Side-chain substitutions in a minibinder against a TY-Chap N-terminal domain-containing protein

The target is a TY-Chap N-terminal domain-containing protein from Chloroflexota.

Target sequence: MKASTPETRIQMFREQLRALMEAPPGSAVVFEIPGRPLAYVQLERTPEGLRGEVCSGDWGPRRRARPLPRAAQERLRGMGWILPPRLREQNPFKPFSPGDPEAIAQEIERIFREIYQCPPDYTVRTEGVLHAKP

Starting binder sequence: MRLMGMRVSPGHPEEVDNDVSSPEDAERLIRAYFAENGLEIVILERYRDGDDTKFFVETKRERLYLFKLEPN

The predicted pose of the binder on its target:
Amino acid sequence: MKASTPETRIQMFREQLRALMEAPPGSAVVFEIPGRPLAYVQLERTPEGLRGEVCSGDWGPRRRARPLPRAAQERLRGMGWILPPRLREQNPFKPFSPGDPEAIAQEIERIFREIYQCPPDYTVRTEGVLHAKP
Amino acid sequence: MRLMGMRVSPGHPEEVDNDVSSPEDAERLIRAYFAENGLEIVILERYRDGDDTKFFVETKRERLYLFKLEPN
């Protein structure tokens, strides 16, 4: 299937999250938008489940930063994400304990569409599950 | 001064060197690190963030790294 649709993206997110649930703590998966390196969602395997991070966009020098607009920050907070006081130092995050890959996959789709305002046919890149280094 | 660095995602901060005397020394260490690991730098940009000197690095395939030079 060449078309990028919500269904094909959610299926891919779910499959990656199922694999991540089987990986050791410290493993992670990152879903990225080609050409927008400050627009990503990361899930890390923890002993209790998964920990999500959404890039604040507030990294790097001012001219390269793409900080989340205030409305996007408030929407993310309304979705239950924790916004730290200094988005230049720490991404918004959300613990999922124990984590439901289907529910989280749908939430990732909402984040790309609503927080990052990706178009309906956007594509996502991932390197798959990255295990903790020895 | 010490130089802290991490890949932006996924990553965690780690100490690169704890005896760094200037931003110019930090930049040399950063370039050496990427050269030693065979990673081609596309962007290296020094900038200030409060009292910290920071370095934004992008390698090929849009991999992002952040380095921070801070007091010991």

All structures and effects on binding described here are computed rather than measured, and may be mistaken.

The first design carries P10L and ranks far better than the starting binder. In a binder loop, Pro10 rests against target Ala28, Val30 and Leu130, whereas leucine only grazes target Val30 and Gln42, and binder Ser9 loses its hydrogen bond to that glutamine. These sparser contacts do not explain the gain, although removing the proline ring may relieve a backbone constraint. This variant becomes the working design.

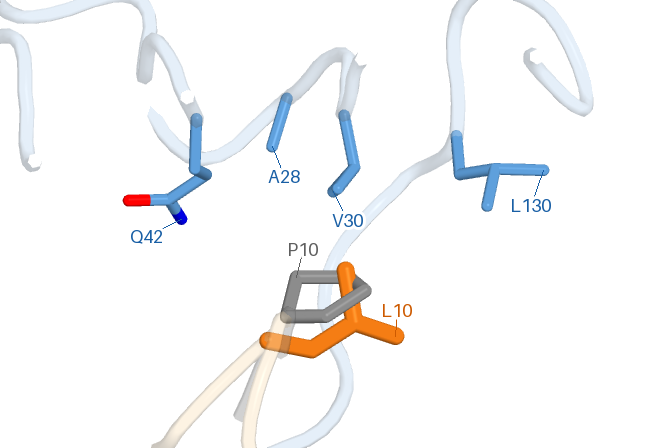
P10L is shown with the old side chain in gray, the new one in orange, and target Ala28, Val30, Gln42 and Leu130 in blue. Here and below, any dashes link polar atoms that lie close in one sampled model; the text counts only contacts that most of the models share.

P13V+E62V is predicted to be strongly deleterious. Binder loop position 13 has no lasting contact with the target in either form. On the fifth strand, binder Glu62 hydrogen-bonds to the backbone of target Gly35 and forms a salt bridge with target Arg125; valine loses both and lies against target Glu32 and Pro37. The missing polar group may contribute, but its effect cannot be separated from that of P13V.

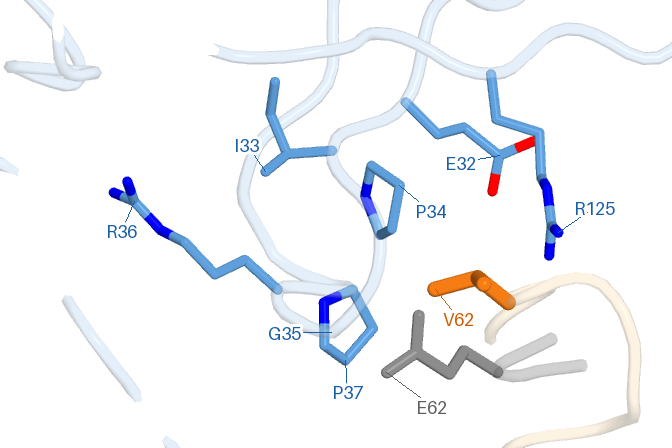
E62V is shown near target Glu32, Gly35, Pro37 and Arg125.

With H12F+E14S, the binder outperforms the working design in silico, and both substitutions are kept. Binder loop residue His12 only brushes target Glu44, while phenylalanine settles against target Glu44 and Ala132. Position 14, on the binder's second strand, engages the target neither before nor after. Elsewhere, binder Tyr47 and Lys54 gain a hydrogen bond and a salt bridge, respectively, to target Glu89. Neither substitution can be credited alone.

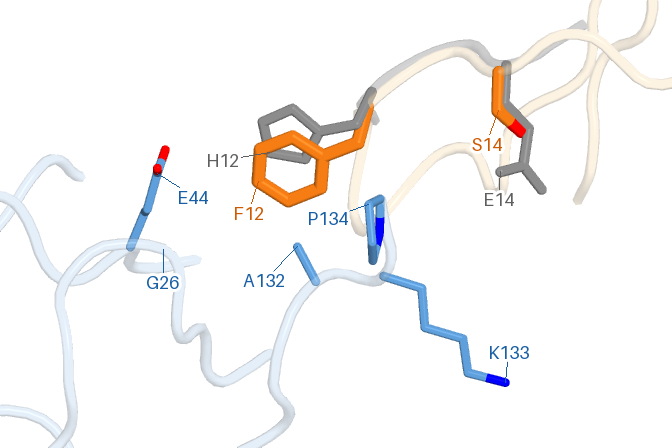
H12F+E14S is shown with target Glu44, Ala132 and Lys133.

F12K+D49E ranks worse than the new working design. Lysine gives up the contacts of binder Phe12 and merely skims target Lys133. On the third strand, binder Asp49 lies near the like charge of target Glu89, whereas glutamate pairs with target Arg88. That exchange looks favorable, which suggests that the loss in the loop outweighs it.

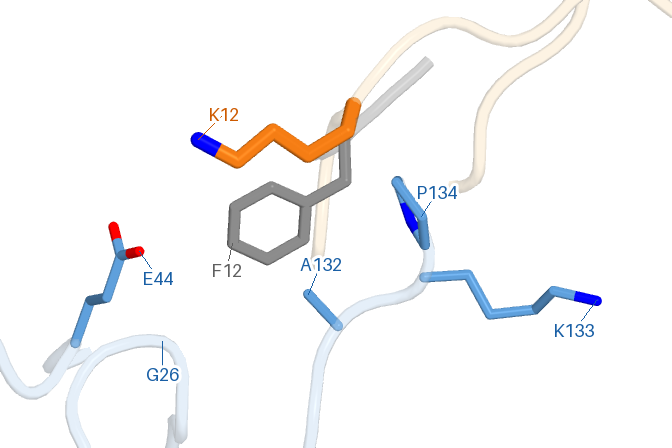
F12K appears beside target Glu44, Ala132 and Lys133.

The pair E45F+R63E is predicted to be very harmful. Binder Glu45, on the third strand, forms salt bridges with Arg63 and Arg64 of a target helix, and phenylalanine keeps only the contact with target Pro61. The binder's own Arg63, on the fifth strand, pairs with target Glu127, so reversing its charge brings two acids together. Both substitutions remove charge complementarity, the likely cause of the decline.

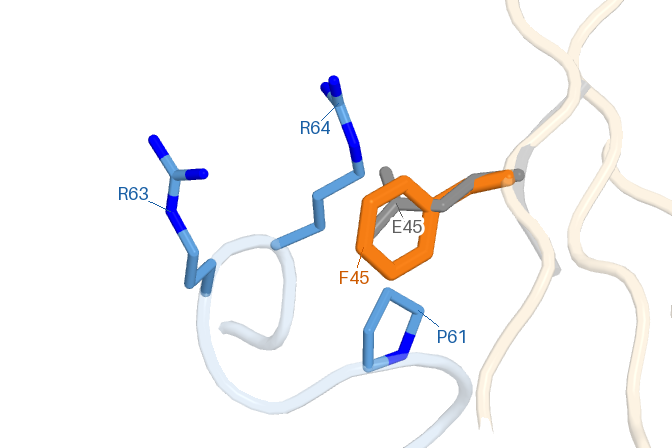
E45F is drawn with target Pro61, Arg63 and Arg64.

S9K+L64M underperforms by a wide margin in silico. Like binder Ser9, lysine contacts target Val30 and Tyr40, and it adds a salt bridge to target Glu32. However, it approaches the positive target Arg125, while binder Arg7 loses its own bridge to that glutamate and binder Val8 loses its hold on target Tyr40. Methionine preserves the contacts of the binder's fifth-strand Leu64 with target Pro37 and Leu38, so the disturbed binder loop is the more visible explanation.

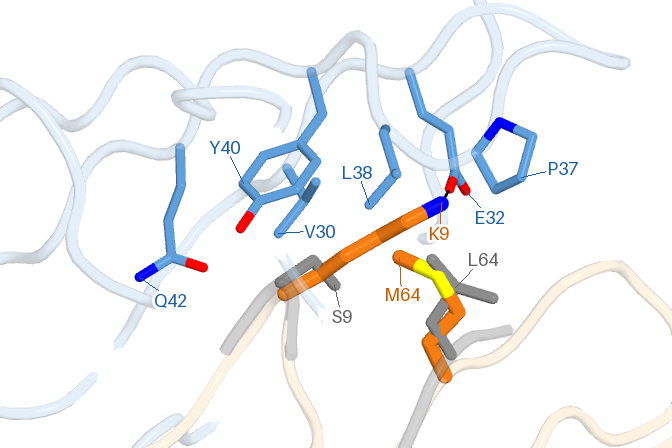
S9K+L64M is shown among target Val30, Glu32, Pro37, Leu38 and Tyr40.

The design bearing V8L+F12G ranks far worse. Binder loop residue Val8 nestles against target Tyr40 and Trp59; leucine keeps the backbone hydrogen bond to the tyrosine but packs only against the tryptophan. Glycine removes the contacts at binder position 12 and probably makes the loop more flexible. Either change could be costly.

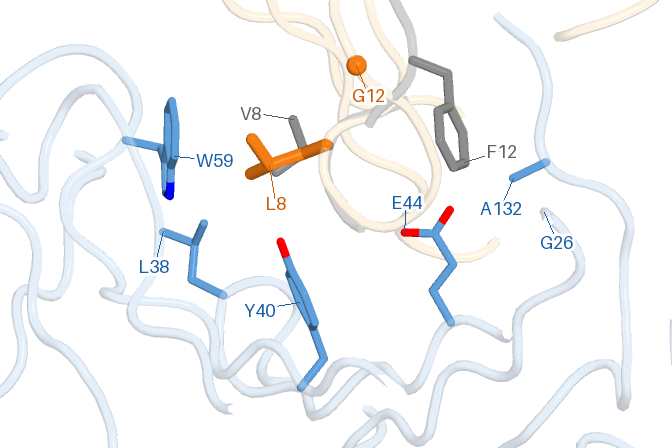
V8L+F12G is shown with target Tyr40, Glu44, Trp59 and Ala132.

For L10H+L64E, a strongly deleterious effect is predicted. In the working design, binder Leu10 touches target Leu130, and histidine retains this contact while also reaching target Val30. Glutamate at binder position 64 still lies against target Pro37 and Leu38, but brings a negative charge to this nonpolar patch, close to target Glu32. Repulsion and the cost of stripping water from a carboxylate are plausible penalties.

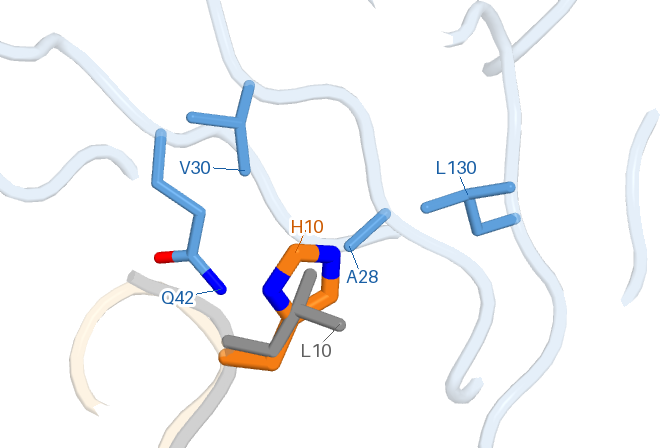
L10H appears with target Ala28, Val30, Gln42 and Leu130.

S9N+F56V greatly underperforms the working design in silico. Asparagine keeps the contacts of binder Ser9 and adds a hydrogen bond to target Glu32. On the fourth strand, binder Phe56 spans target Gly60, Pro61 and Arg64, whereas valine reaches only the proline and appears too small to cover this surface.

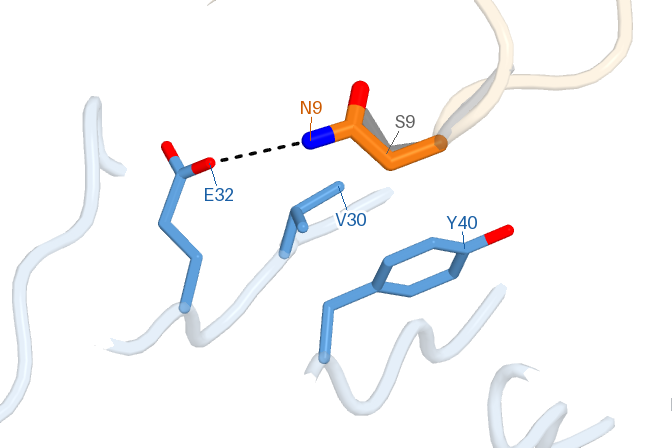
The S9N substitution of this pair is shown with target Val30, Glu32 and Tyr40.

S9N alone ranks worse than the working design, though less severely than the pair. Asparagine again touches target Val30 and Tyr40 and hydrogen-bonds to target Glu32, while binder Arg7 loses its salt bridge to that acid. The added bond apparently does not pay for replacing the compact serine. The milder decline also implies that F56V carries a cost of its own in the preceding design.

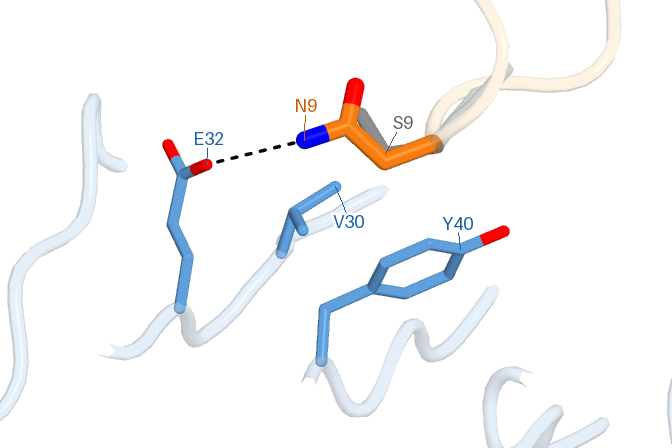
S9N alone is shown with target Val30, Glu32 and Tyr40.

I43E+R61D is predicted to be neutral and is not carried forward. On the binder's third strand, Ile43 leans on target Arg64, whereas glutamate pairs with target Arg63. Binder loop residue Arg61 scarcely meets target Arg125, with which the aspartate variant forms a backbone hydrogen bond. Binder Glu58 gains a salt bridge to target Arg64, while binder Glu45 and Glu62 lose theirs to target Arg64 and Arg125, respectively. Gains and losses may roughly cancel.

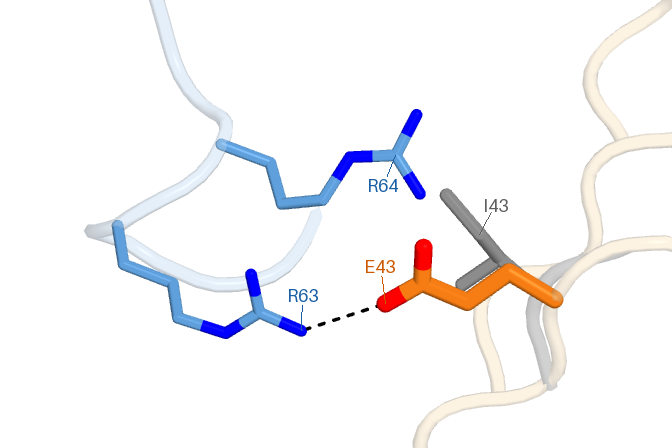
I43E is drawn beside target Arg63 and Arg64.

F12G+L66I gives a design that ranks far worse. Glycine again abandons target Glu44 and Ala132. On the fifth strand, binder Leu66 sits against target Trp59 and Glu89, but isoleucine makes only glancing contact with target Trp59 and Gly60. The two side chains are isomers, so the poorer fit probably reflects branching closer to the backbone, although its share of the decline is unknown.

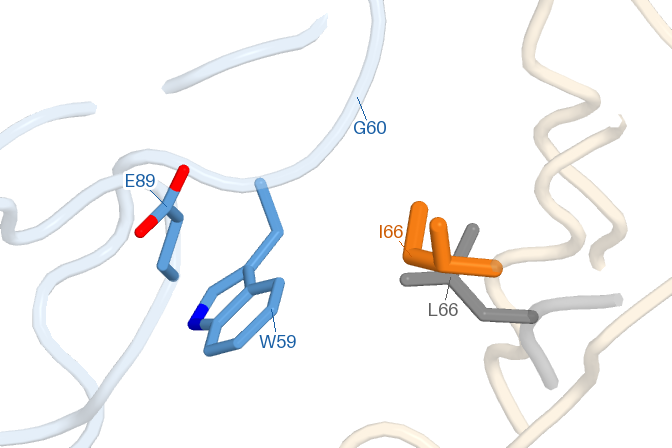
L66I is shown with target Trp59, Gly60 and Glu89.

With V8A+S9Q, the binder underperforms severely in silico. Alanine loses the backbone hydrogen bond of binder Val8 to target Tyr40 and its packing against target Trp59, leaving only a faint contact with the tyrosine. Glutamine at binder position 9 keeps the contacts with target Val30 and Tyr40 and adds a backbone hydrogen bond to target Gln42. Alanine may be too small to anchor the loop, though the larger neighbor could share the blame.

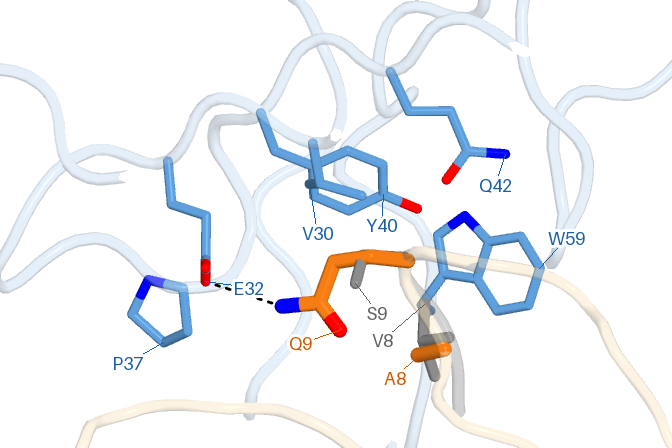
V8A+S9Q is shown with target Val30, Tyr40, Gln42 and Trp59.

E45D+L66R is predicted to be highly harmful. Aspartate preserves the salt bridges of binder Glu45 to target Arg63 and Arg64 but no longer reaches target Pro61. Arginine at binder position 66 stays against target Trp59 and pairs with target Glu89, which loses its hydrogen bond to binder Tyr47. Matching charges seem insufficient here, perhaps because side-chain length and shape also matter.

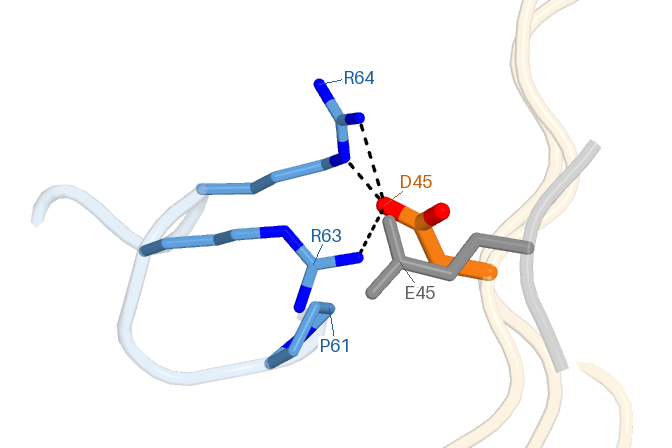
E45D appears with target Pro61, Arg63 and Arg64.

F12H+R61D is predicted to be beneficial and becomes the working design. Histidine returns to binder position 12 and trades the packing of phenylalanine for a hydrogen bond to target Glu44. Binder Asp61 again forms a backbone hydrogen bond with target Arg125, which loses its salt bridge to binder Glu62. A polar ring may suit the acid, and removing a positive charge near the arginine may help, but neither substitution is tested alone.

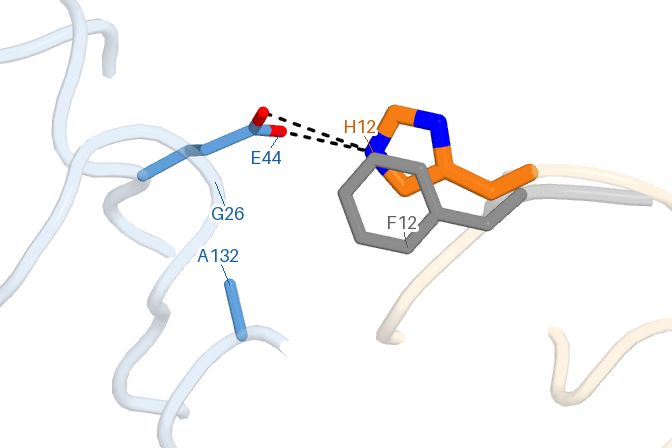
F12H is shown with target Gly26, Glu44 and Ala132.

The single substitution V8N ranks far worse. Asparagine still lies against target Tyr40 and Trp59, but hydrogen-bonds to the tyrosine through its side chain where valine used the backbone. Binder Tyr47 and Lys54 also lose their links to target Glu89. A polar amide is probably a poor replacement for valine against two aromatic rings.

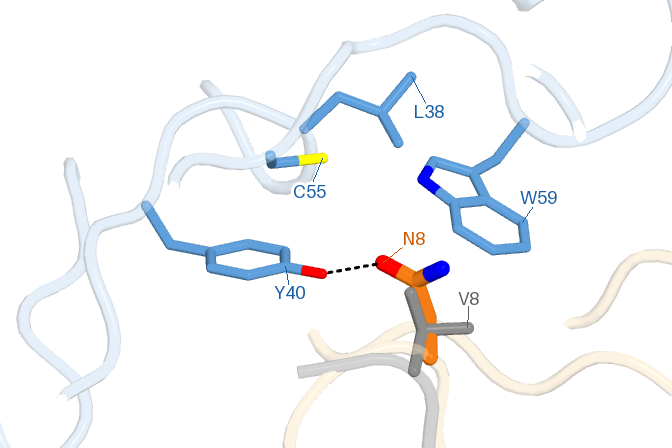
V8N is drawn with target Leu38, Tyr40 and Trp59.

V8N+I43L likewise underperforms greatly in silico. Leucine keeps the contact of binder Ile43 with target Arg64, but asparagine now has no stable partner on the target. The binder shifts position, and on its first strand Met6 leaves target Trp59 while Arg7 loses its salt bridges to target Glu32 and Glu127. Given its effect alone, V8N is probably enough to explain the decline.

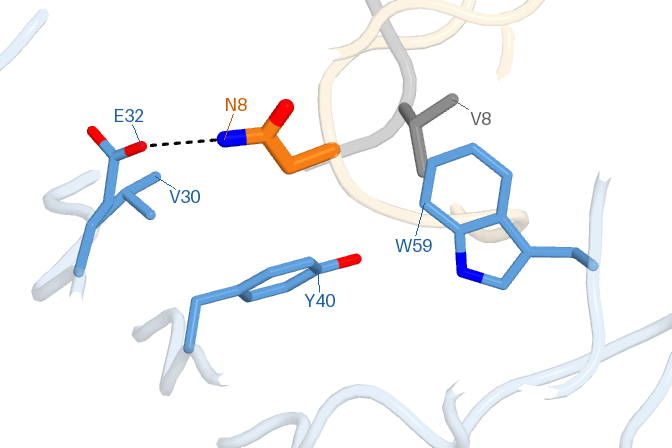
The V8N substitution of this pair appears with target Val30, Glu32, Tyr40 and Trp59.

M6W+L64Y is predicted to be strongly deleterious. Binder Met6 rests on target Trp59, which the bulkier tryptophan only grazes. Tyrosine maintains the contacts of binder Leu64 with target Pro37 and Leu38, yet binder His12 loses its hydrogen bond to target Glu44 and binder Phe56 leaves target Gly60. One or both large rings may keep the binder from seating closely.

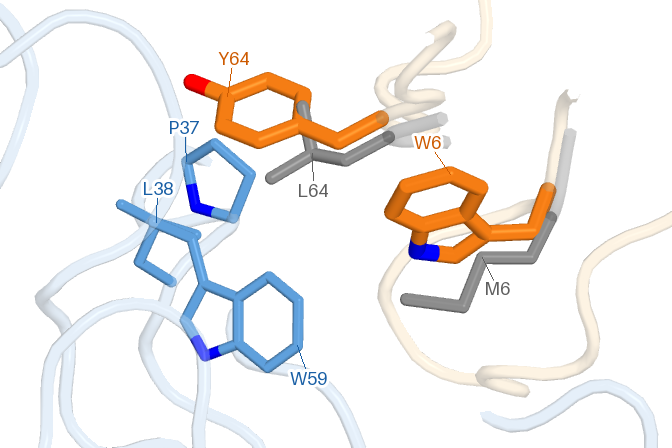
M6W+L64Y is shown with target Pro37, Leu38 and Trp59.

E58F+L64V is predicted to be harmless but brings no clear gain and is not kept. On the fourth strand, binder Glu58 hardly reaches target Pro37, whereas phenylalanine lies against it. Valine preserves the contacts of binder Leu64 with target Pro37 and Leu38. This patch seems to accept a smaller aliphatic residue, at least with the added ring nearby.

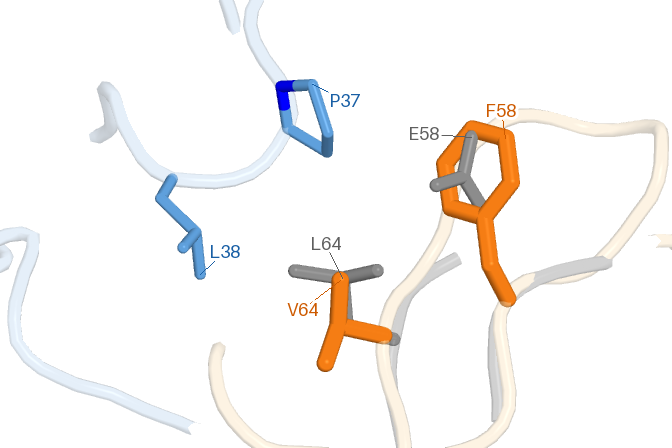
E58F+L64V is drawn beside target Pro37 and Leu38.

The best design overall is the one produced by F12H+R61D. With His12 restored, it differs from the starting binder by P10L+E14S+R61D, ranks far better than that binder, and has a confidently predicted interface.

Final binder sequence: MRLMGMRVSLGHPSEVDNDVSSPEDAERLIRAYFAENGLEIVILERYRDGDDTKFFVETKDERLYLFKLEPN

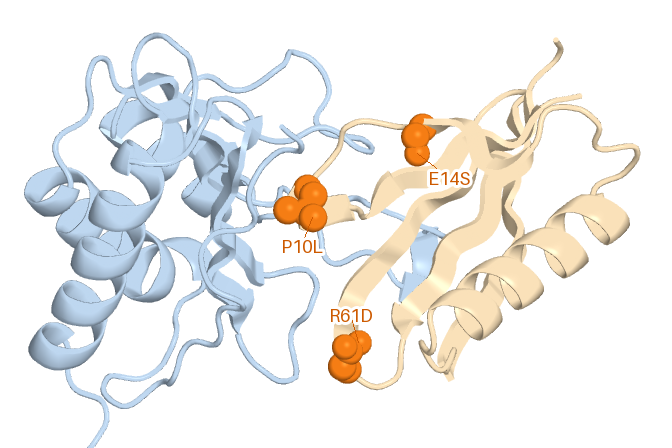
The final complex is shown with the target in pale blue, the binder in pale orange, and the side chains that differ from the start as orange spheres.

Taken together, the predictions favor a closely fitted binder loop, with valine at position 8 against target Tyr40 and Trp59, a small serine at 9, and leucine rather than proline at 10. These preferences are the best supported, since each has a single substitution behind it. At position 12, designs with histidine or phenylalanine facing target Glu44 fare better than those with lysine or glycine. Binder Met6, Phe56 and Leu66 provide nonpolar cover around target Trp59 to Pro61, and leucine or valine at 64 suits target Pro37 and Leu38.

Around these contacts, the predictions favor complementary polar groups: binder Glu45 against target Arg63 and Arg64, binder Arg7 and Arg63 toward target Glu127, and binder Asp61 and Glu62 near target Arg125 and Gly35. They disfavor asparagine at 8 or 9 and a small residue at 56. From paired substitutions, they also argue against resizing position 8, bulky rings at 6 and 64, an acid at 63 or 64, and replacing Glu45, Glu62 or Leu66. An added hydrogen bond or salt bridge is not by itself a sign of better predicted binding.